# Changing an antibody Fv against a DUF1102 protein

The target was a DUF1102 domain-containing protein from Halapricum desulfuricans: MYRERTATRRTVLGAVGAATVAGTSGCTDILGGGEPVTVRWTLEEVGSDEPLTDGREQELDPGSYFSDGFEIVETTEVAYSIEVLEGPNVNVFVLDERNQDAFDDDEEFTAIEESISIGVSFTEHPGIELDPGTYALIILNGDGEPENA

The starting antibody Fv: VH: DVQLQESGPSLVKPSQTLSLTCSVTGDSIKYTPWSWIRKFPGNRLEYMGYVFYDGDARYNPSLKSRISITRDTSKNQYYLDLNSVTTEDTATYYCANGLLDYWGQGTLVTVSA VL: DIVLTQSPATLSVTPGNSVSLSCRASQSIYNYLHWYQQKSHESPRLLIKFATTLESGIPSRFSGSGSGTDFTLSINSVETEDFGMYFCQQSYKRPRTFGGGTKLEIK

This is the structural model for those sequences.
């Protein structure tokens, strides 16, 4: 059983490494205030030659996110790496199926704690244990929060 | 492997409740939600809703006031109740796991007076 | 609701030739697009999950591509057992929805 952290999308954007309480602070939805980001990434089962999901050059508008789903068929470890090629730092985490809907609706959601990277330009997570199910990798360009927000 | 089988009436009168049972055999029901899907005449498929192992359910809003999806984990069974049916609910009803890897054979339910 | 538009509605092909089936979403669904085959008098069968991942036991002549709004199911060297209906389905937002289907038939 993996450990989880509860957050809202706004809480994730406003909190470094923290993640646990719905409604703590709002995300900044600043249109035109942030910068676009370009990322590349891979996520794979440990020991596999084929990624579960990857992207070579994925652009994200300011205040937006990228979401890719994948399936785990038996309890295993996954690893991911993310690199910002251009633009601001990003937030990255993994959600199970139930929480992907909550994240999209800006409701309270639970992210897998060992998958959480906040405000990074490069990160690697070598082994995240996942039980069978469907999951979402979220890459969030939320670094456009105004200084007085 | 996981096997699913729908059972229930094949004919239901308008305004009644349509009740179906999905019987599941195999090992892996606790990790994925279980779904009900229906196929109307004319090959239109509708995702009706799904229930997680803990009983938490999600429903298509078009059916929200009429639909209930429940389970009995001791019997390895899932249930569909659809209230106040009309002839427009005539369809083949399938149960399936949440990613739809495994489907039942389907059961035709006709709603007519 | 997210609308999935499949085209063409009917595709006639001679066995041995290759085909591509289109599914277009009304908004981005990232990779949350799945493909199913349904033959007459059978239940649907999952072919491709998350746009590109081939389901275990499905022949390698089937493949999926695309992301966002435009998705394609490809069948290399169609076999007689491949004729039937093909549906795409999205799981990104509730309610989950299906496309209207493409009928693959013998030419």
């Amino acid at each position: 059983m993996y450990r989880e952290r509860t957050a809202t999308r706004r809480t994730v954007l406003g909190a470094v490494g923290a993640a646990t309480v719905a409604g703590t602070s709002g995300c900044t939805d600043i249109l035109g205030g942030g910068e676009p980001v370009t990322v590349r990434w891979t996520l794979e089962e440990v020991g596999s030659d084929e990624p579960l999901t990857d992207g070579r050059e994925q652009e994200l508008d300011p205040g937006s996110y990228f979401s890719d789903g994948f399936e785990i068929v038996e309890t295993t470890e996954v690893a991911y790496s993310i690199e910002v090629l251009e633009g601001p730092n990003v937030n990255v985490f993994v959600l199970d199926e139930r929480n992907q809907d909550a994240f999209d609706d800006d409701e309270e959601f639970t992210a897998i704690e060992e998958s959480i990277s906040i405000g990074v330009s490069f990160t690697e997570h070598p082994g995240i244990e996942l039980d069978p199910g469907t999951y979402a990798l979220i890459i969030l360009n939320g670094d456009g929060e105004p200084e007085n927000a | 492997d996981v096997q699913l089988q729908e059972s229930g009436p094949s004919l239901v009168k308008p305004s009644q409740t349509l009740s179906l049972t999905c019987s599941v055999t195999g090992d892996s029901i606790k990790y994925t939600p279980w779904s009900w899907i229906r196929k109307f005449p004319g090959n239109r498929l509708e995702y009706m809703g799904y229930v997680f192992y803990d009983g938490d359910a999600r429903y298509n809003p078009s059916l929200k006031s009429r639909i209930s999806i429940t389970r009995d984990t001791s019997k390895n069974q899932y249930y569909l109740d659809l209230n106040s049916v009309t002839t427009e609910d005539t369809a083949t009803y399938y149960c399936a796991n949440g990613l739809l890897d495994y489907w039942g054979q389907g059961t035709l339910v006709t709603v007519s007076a | 609701d997210i609308v999935l538009t499949q085209s063409p509605a009917t595709l006639s092909v001679t066995p041995g030739n290759s085909v591509s089936l289109s599914c277009r979403a009304s908004q981005s669904i990232y990779n949350y697009l799945h493909w199913y085959q349904q033959k007459s008098h059978e239940s649907p069968r999952l072919l491709i999950k998350f746009a590109t991942t081939l389901e275990s036991g499905i022949p390698s002549r089937f493949s999926g591509s695309g992301s966002g709004t435009d998705f394609t199911l490809s069948i290399n060297s169609v076999e007689t057992e491949d004729f039937g209906m093909y549906f795409c389905q999205q799981s990104y937002k509730r309610p989950r929805t299906f496309g209207g289907g493409t009928k693959l038939e013998i030419k």

The site combined a target strand (Tyr65 to Ile72), the neighbouring stretch around Thr134, and a largely acidic helix (Glu97 to Asp105) that also carried Arg98.

Numbering is sequential along each chain. Binder residues are marked VH or VL, and unmarked residues are the target's. Each round was compared with the baseline, the best design so far. All structures and outcomes were computed, not measured.

## Round 1: VH tyrosine 31 to isoleucine, aspartate 54 to proline, leucine 99 to methionine

VH Tyr31 rested on Pro132, VH Asp54 formed a salt bridge with Arg98, and VH Leu99 touched Glu71 and Thr134. The changes were predicted to be severely damaging. No reliable pose emerged, so the removed charge and ring were only suspects.

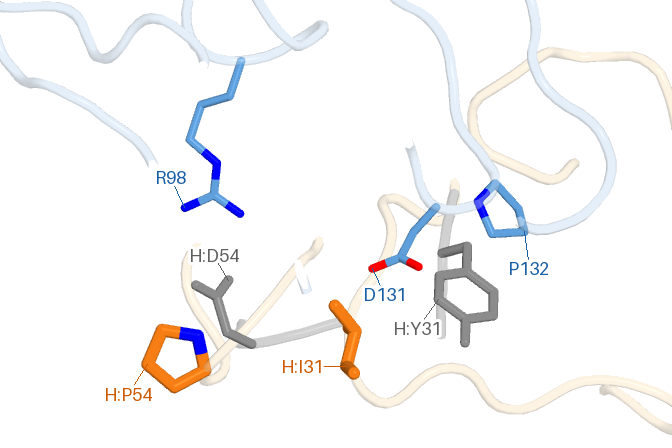
VH Ile31 and Pro54 overlaid on the baseline pose near target Pro132 and Arg98, with old side chains gray, new ones orange and target residues blue. Dashes in these pictures mark polar contacts in a single prediction; a bond that most other predictions lack is treated as absent in the text.

## Round 2: VL tyrosine 32 to phenylalanine, lysine 93 to arginine

VL Tyr32 hydrogen-bonded to Ser67 and lay against the strand and Gln100, while VL Lys93 grazed Asp104. The modelled interface deteriorated sharply. VL Phe32 kept the packing without the hydrogen bond, and VL Arg93 bonded to the Asp104 backbone. These small differences did not explain the drop.

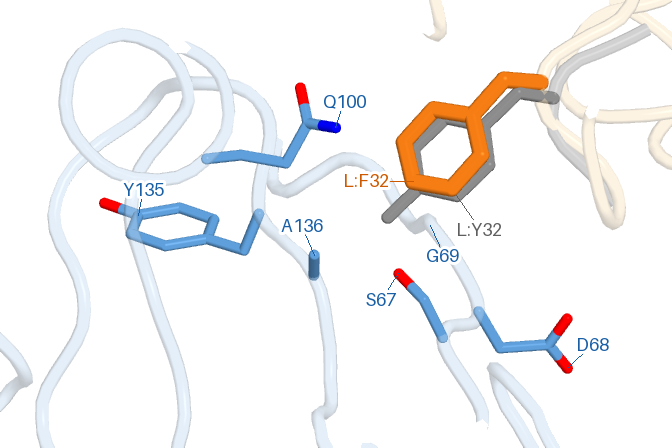
VL tyrosine 32 to phenylalanine, beside target Ser67, Asp68 and Gln100.

## Round 3: VL tyrosine 32 to phenylalanine, lysine 93 to arginine, arginine 94 to threonine

The same pair returned with a change at VL Arg94, which had touched Asp101 and paired with Asp105. This design was predicted to bind far better and became the baseline.

VL Arg93 now formed salt bridges with Asp101, Asp104 and Asp105, VL Thr94 hydrogen-bonded to Asp101 through side chain and backbone, and VL Phe32 also reached Ala136. Only the threonine distinguished this from round 2. Removing a bulky, like-charged neighbour probably let VL Arg93 settle among the aspartates.

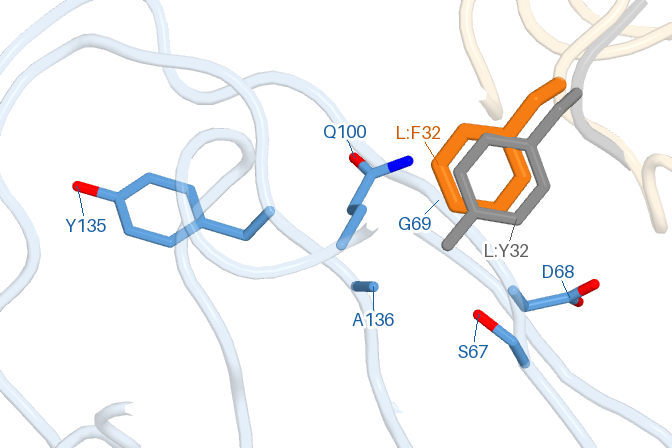
VL tyrosine 32 to phenylalanine, with target Ser67, Gln100 and Ala136.

## Round 4: VH isoleucine 29 to serine; VL phenylalanine 32 to tyrosine, threonine 94 to leucine

VH Ile29 had no lasting target contact, VL Phe32 covered the strand, and VL Thr94 bonded to Asp101. The predicted effect was strongly negative, leaving no dependable pose. Leucine lacks threonine's hydroxyl, and serine may have loosened the VH loop.

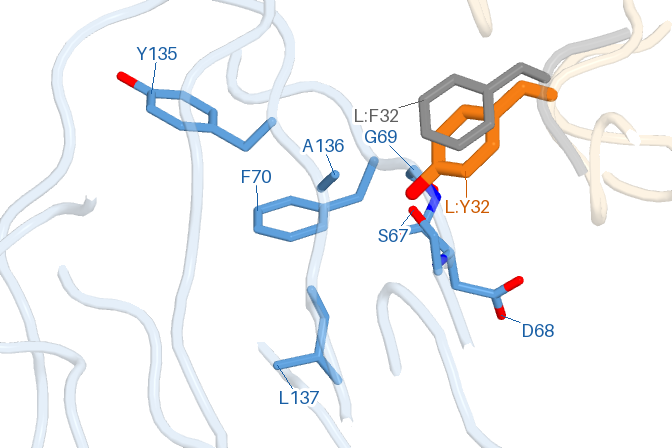
VL phenylalanine 32 to tyrosine, overlaid on the baseline pose near target Ser67 to Phe70.

## Round 5: VH lysine 30 to threonine; VL tyrosine 30 to phenylalanine

VH Lys30 made no steady contact, while VL Tyr30 lay along Tyr65, Phe66 and Ser67. The modelled interface improved, and both changes entered the baseline.

VL Phe30 kept the same packing. VH Thr30 stayed off the target, but its neighbour VH Tyr31 gained a hydrogen bond to Glu71 and packing against Glu71 and Gly133. The loop may have adjusted, though neither change was tested alone.

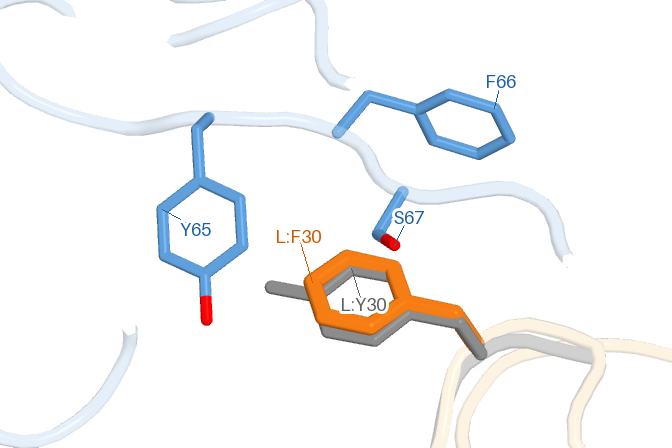
VL tyrosine 30 to phenylalanine, beside target Tyr65, Phe66 and Ser67.

## Round 6: VH tyrosine 31 to asparagine; VL asparagine 31 and phenylalanine 50 to histidine

VH Tyr31 bonded to Glu71, VL Asn31 bonded to Asp68 and the Gly69 backbone, and VL Phe50 covered Gly69 to Glu71 and Thr134. By the model, the variant was far less likely to bind. Its placement was uncertain, perhaps because several strand contacts were disturbed together.

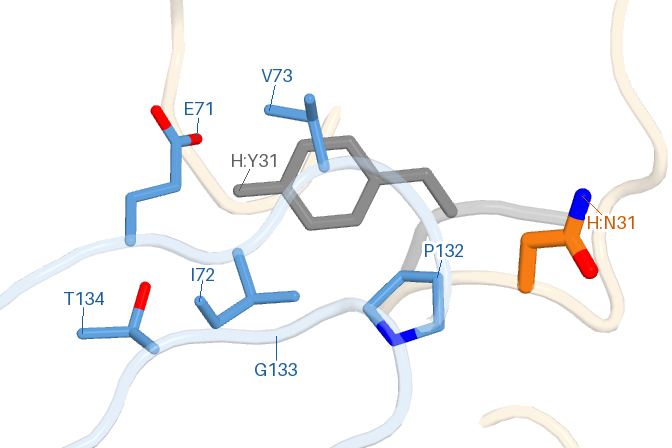
VH tyrosine 31 to asparagine, overlaid on the baseline pose near target Glu71 and Pro132.

## Round 7: VH phenylalanine 52 to valine, arginine 58 to leucine; VL threonine 53 to arginine

VH Phe52 touched Glu97 and Arg98, VH Arg58 leaned on Arg98, and VL Thr53 had no steady partner. Predicted binding was much worse.

The pose shifted. VL Arg53 paired with Asp68, but VH Val52 touched only Arg98, VH Leu58 disengaged, and VH Tyr31 lost Glu71 and Pro132. The new salt bridge apparently could not repay those losses.

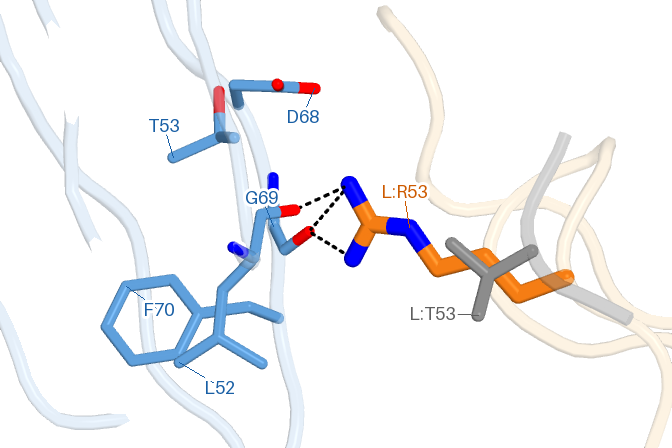
VL threonine 53 to arginine, near target Leu52, Asp68 and Gly69.

## Round 8: VH phenylalanine 52 to leucine, leucine 99 to arginine; VL phenylalanine 50 to tyrosine

VH Phe52 sat against the helix, while VH Leu99 and VL Phe50 both touched Glu71. The changes were predicted to be highly damaging. Without a trustworthy pose, lost helix packing and crowding near Glu71 both remained possible causes.

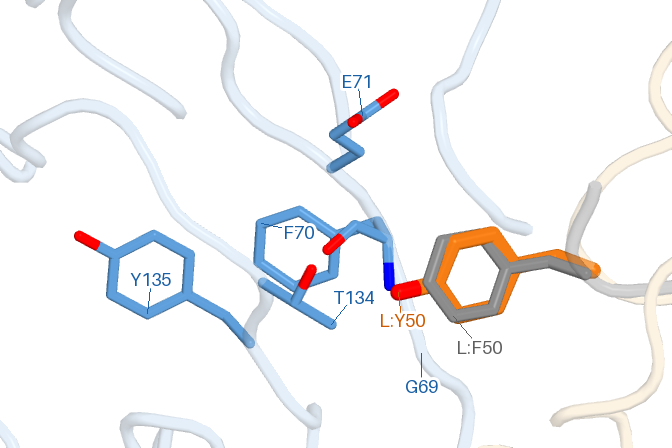
VL phenylalanine 50 to tyrosine, overlaid on the baseline pose near target Glu71 and Thr134.

## Round 9: VL phenylalanine 30 to serine, phenylalanine 32 to tyrosine, threonine 94 to glutamine

The two rings covered Tyr65 to Gly69, and VL Thr94 held Asp101. The modelled interface deteriorated greatly. VL Ser30 and VL Tyr32 added hydrogen bonds to the strand, but VL position 30 lost its packing and VL Gln94 kept only the backbone bond. Extra polar contacts seemed a poor substitute.

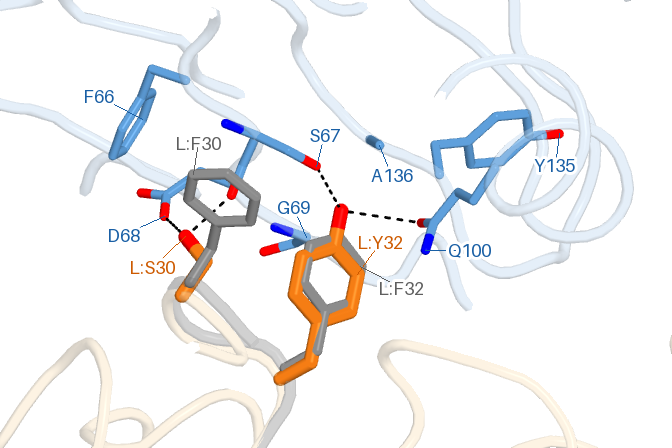
VL phenylalanines 30 and 32 changed to serine and tyrosine, beside target Phe66 to Gly69.

## Round 10: VH aspartate 56 to asparagine; VL threonine 53 to leucine

VH Asp56 formed a salt bridge with Arg98, whereas VL Thr53 was unengaged. The predicted effect was strongly negative. VH Asn56 lost hold of Arg98, VL Leu53 merely brushed Leu52, and VH Tyr31 left Glu71 and Pro132. The missing charge was a plausible cause.

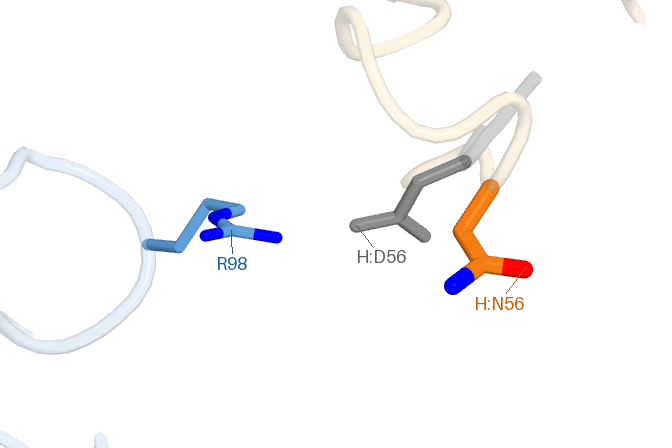
VH aspartate 56 to asparagine, near target Arg98.

## Round 11: VL phenylalanines 30 and 32 to tyrosine

Both rings lay on the strand. The changes were predicted to be tolerated, with no clear difference, and the baseline stayed. The tyrosines kept their strand packing and added hydrogen bonds to the Tyr65 backbone and Ser67. The rings therefore seemed to matter more than the hydroxyls, which must give up water to bond.

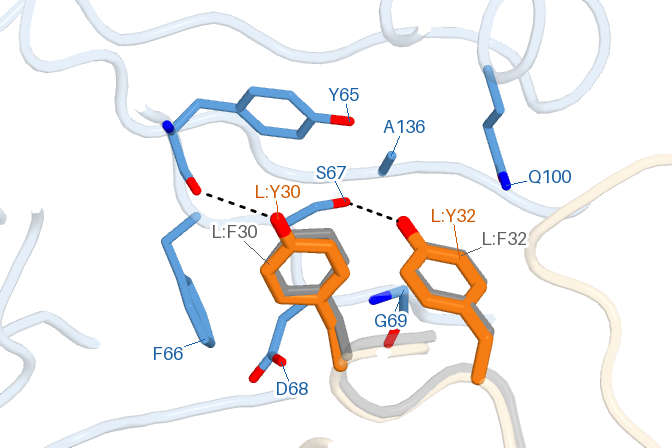
VL phenylalanines 30 and 32 to tyrosine, along target Tyr65 to Gly69.

## Round 12: VH aspartate 101 to glutamate; VL lysine 49 to tryptophan, threonine 53 to lysine

VH Asp101 sat near the like-charged Glu71, framework residue VL Lys49 paired with that glutamate, and VL Thr53 lacked a partner. The variant was predicted to bind worse.

VH Glu101 made no steady contact, VL Trp49 packed against Glu71, and VL Lys53 bonded to the Leu52 backbone. Losing the salt bridge may have outweighed any relief from repulsion.

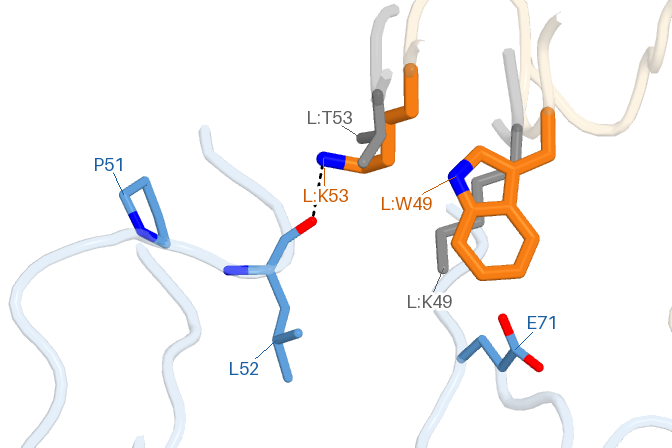
VL lysine 49 to tryptophan and threonine 53 to lysine, near target Glu71 and Leu52.

## Round 13: VH aspartate 54 to asparagine, arginine 58 to phenylalanine

Both original residues met Arg98, the aspartate through a salt bridge. Binding became far less likely, by the model, and no pose was convincing. As in round 10, neutralizing a partner of Arg98 was a likely but unisolated cause.

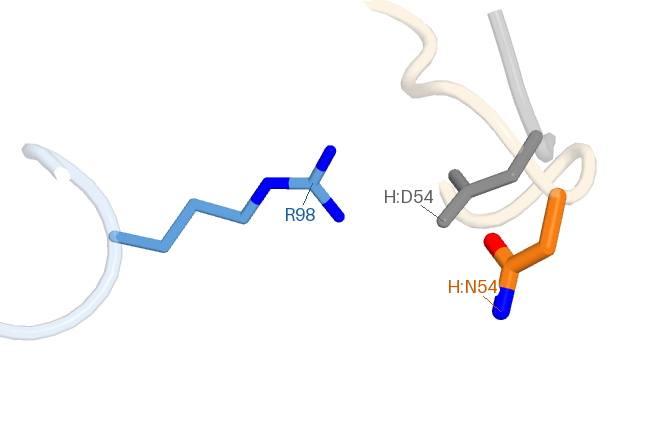
VH aspartate 54 to asparagine, overlaid on the baseline pose near target Arg98.

## Round 14: VL phenylalanine 32 to proline, arginine 93 to lysine

VL Phe32 spanned the strand and Gln100, and VL Arg93 engaged the helix aspartates. The predicted damage was large, and the complex could not be placed reliably. Proline may have distorted the loop, while lysine offers fewer hydrogen bonds than arginine.

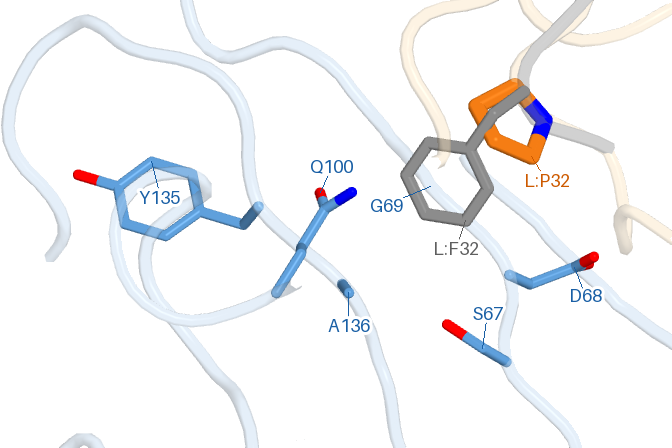
VL phenylalanine 32 to proline, overlaid on the baseline pose near target Ser67 and Gln100.

## Round 15: VH phenylalanine 52 to isoleucine; VL phenylalanine 30 to tyrosine

VH Phe52 rested on Glu97 and Arg98, and VL Phe30 on Tyr65 to Ser67. The design was predicted to bind far worse, with no settled pose. Since VL Tyr30 was tolerated in round 11, suspicion fell on the lost VH ring.

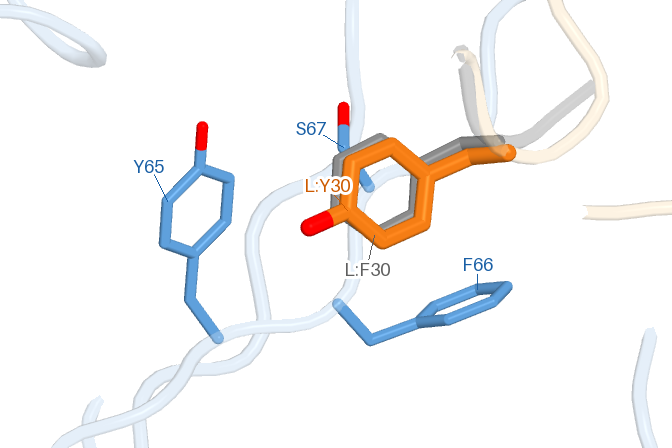
VL phenylalanine 30 to tyrosine, overlaid on the baseline pose near target Tyr65 to Ser67.

## Round 16: VH serine 28 to glycine; VL threonine 94 to serine, arginine 96 to phenylalanine

VH Ser28 skimmed Val73, VL Thr94 bonded to Asp101, and VL Arg96 paired with Glu97. The modelled interface deteriorated. VL Ser94 preserved the hydrogen bonds, but neither VH Gly28 nor VL Phe96 held the target, making the lost salt bridge the likeliest reason.

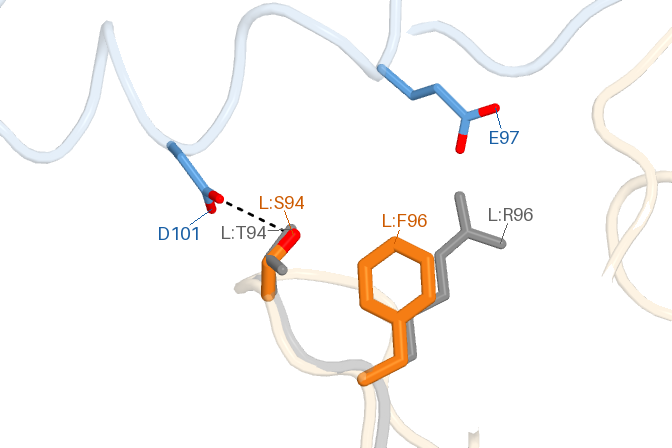
VL threonine 94 to serine and arginine 96 to phenylalanine, near target Asp101 and Glu97.

## The final design

The best design came from round 5 and was predicted to bind far better than the start. It carried VH Thr30 with VL Phe30, VL Phe32, VL Arg93 and VL Thr94.

Its sequence: VH: DVQLQESGPSLVKPSQTLSLTCSVTGDSITYTPWSWIRKFPGNRLEYMGYVFYDGDARYNPSLKSRISITRDTSKNQYYLDLNSVTTEDTATYYCANGLLDYWGQGTLVTVSA VL: DIVLTQSPATLSVTPGNSVSLSCRASQSIFNFLHWYQQKSHESPRLLIKFATTLESGIPSRFSGSGSGTDFTLSINSVETEDFGMYFCQQSYRTPRTFGGGTKLEIK

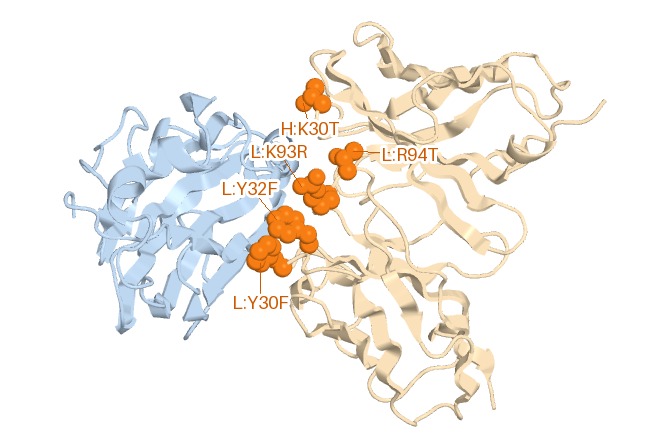
The final complex, with the target pale blue, the binder pale orange and changed side chains as orange spheres.

## What this target wants from a binder

Along the helix, the predictions favored matched charges: VL Arg93 for the aspartate cluster, VL Arg96 for Glu97, and VH Asp54 and VH Asp56 for Arg98, with the VH Phe52 ring alongside. They also favored a small hydroxyl-bearing side chain at VL position 94, facing Asp101.

Along the strand, they favored phenylalanine or tyrosine at VL positions 30 and 32. The best design also kept VL Asn31 on Asp68, and VL Lys49, VL Phe50 and VH Tyr31 around Glu71.

The predictions disfavored adjacent arginines at VL positions 93 and 94, neutralized salt bridges, and smaller residues in place of contacting rings. Because changes came in groups, most of these single-position preferences remain inferences.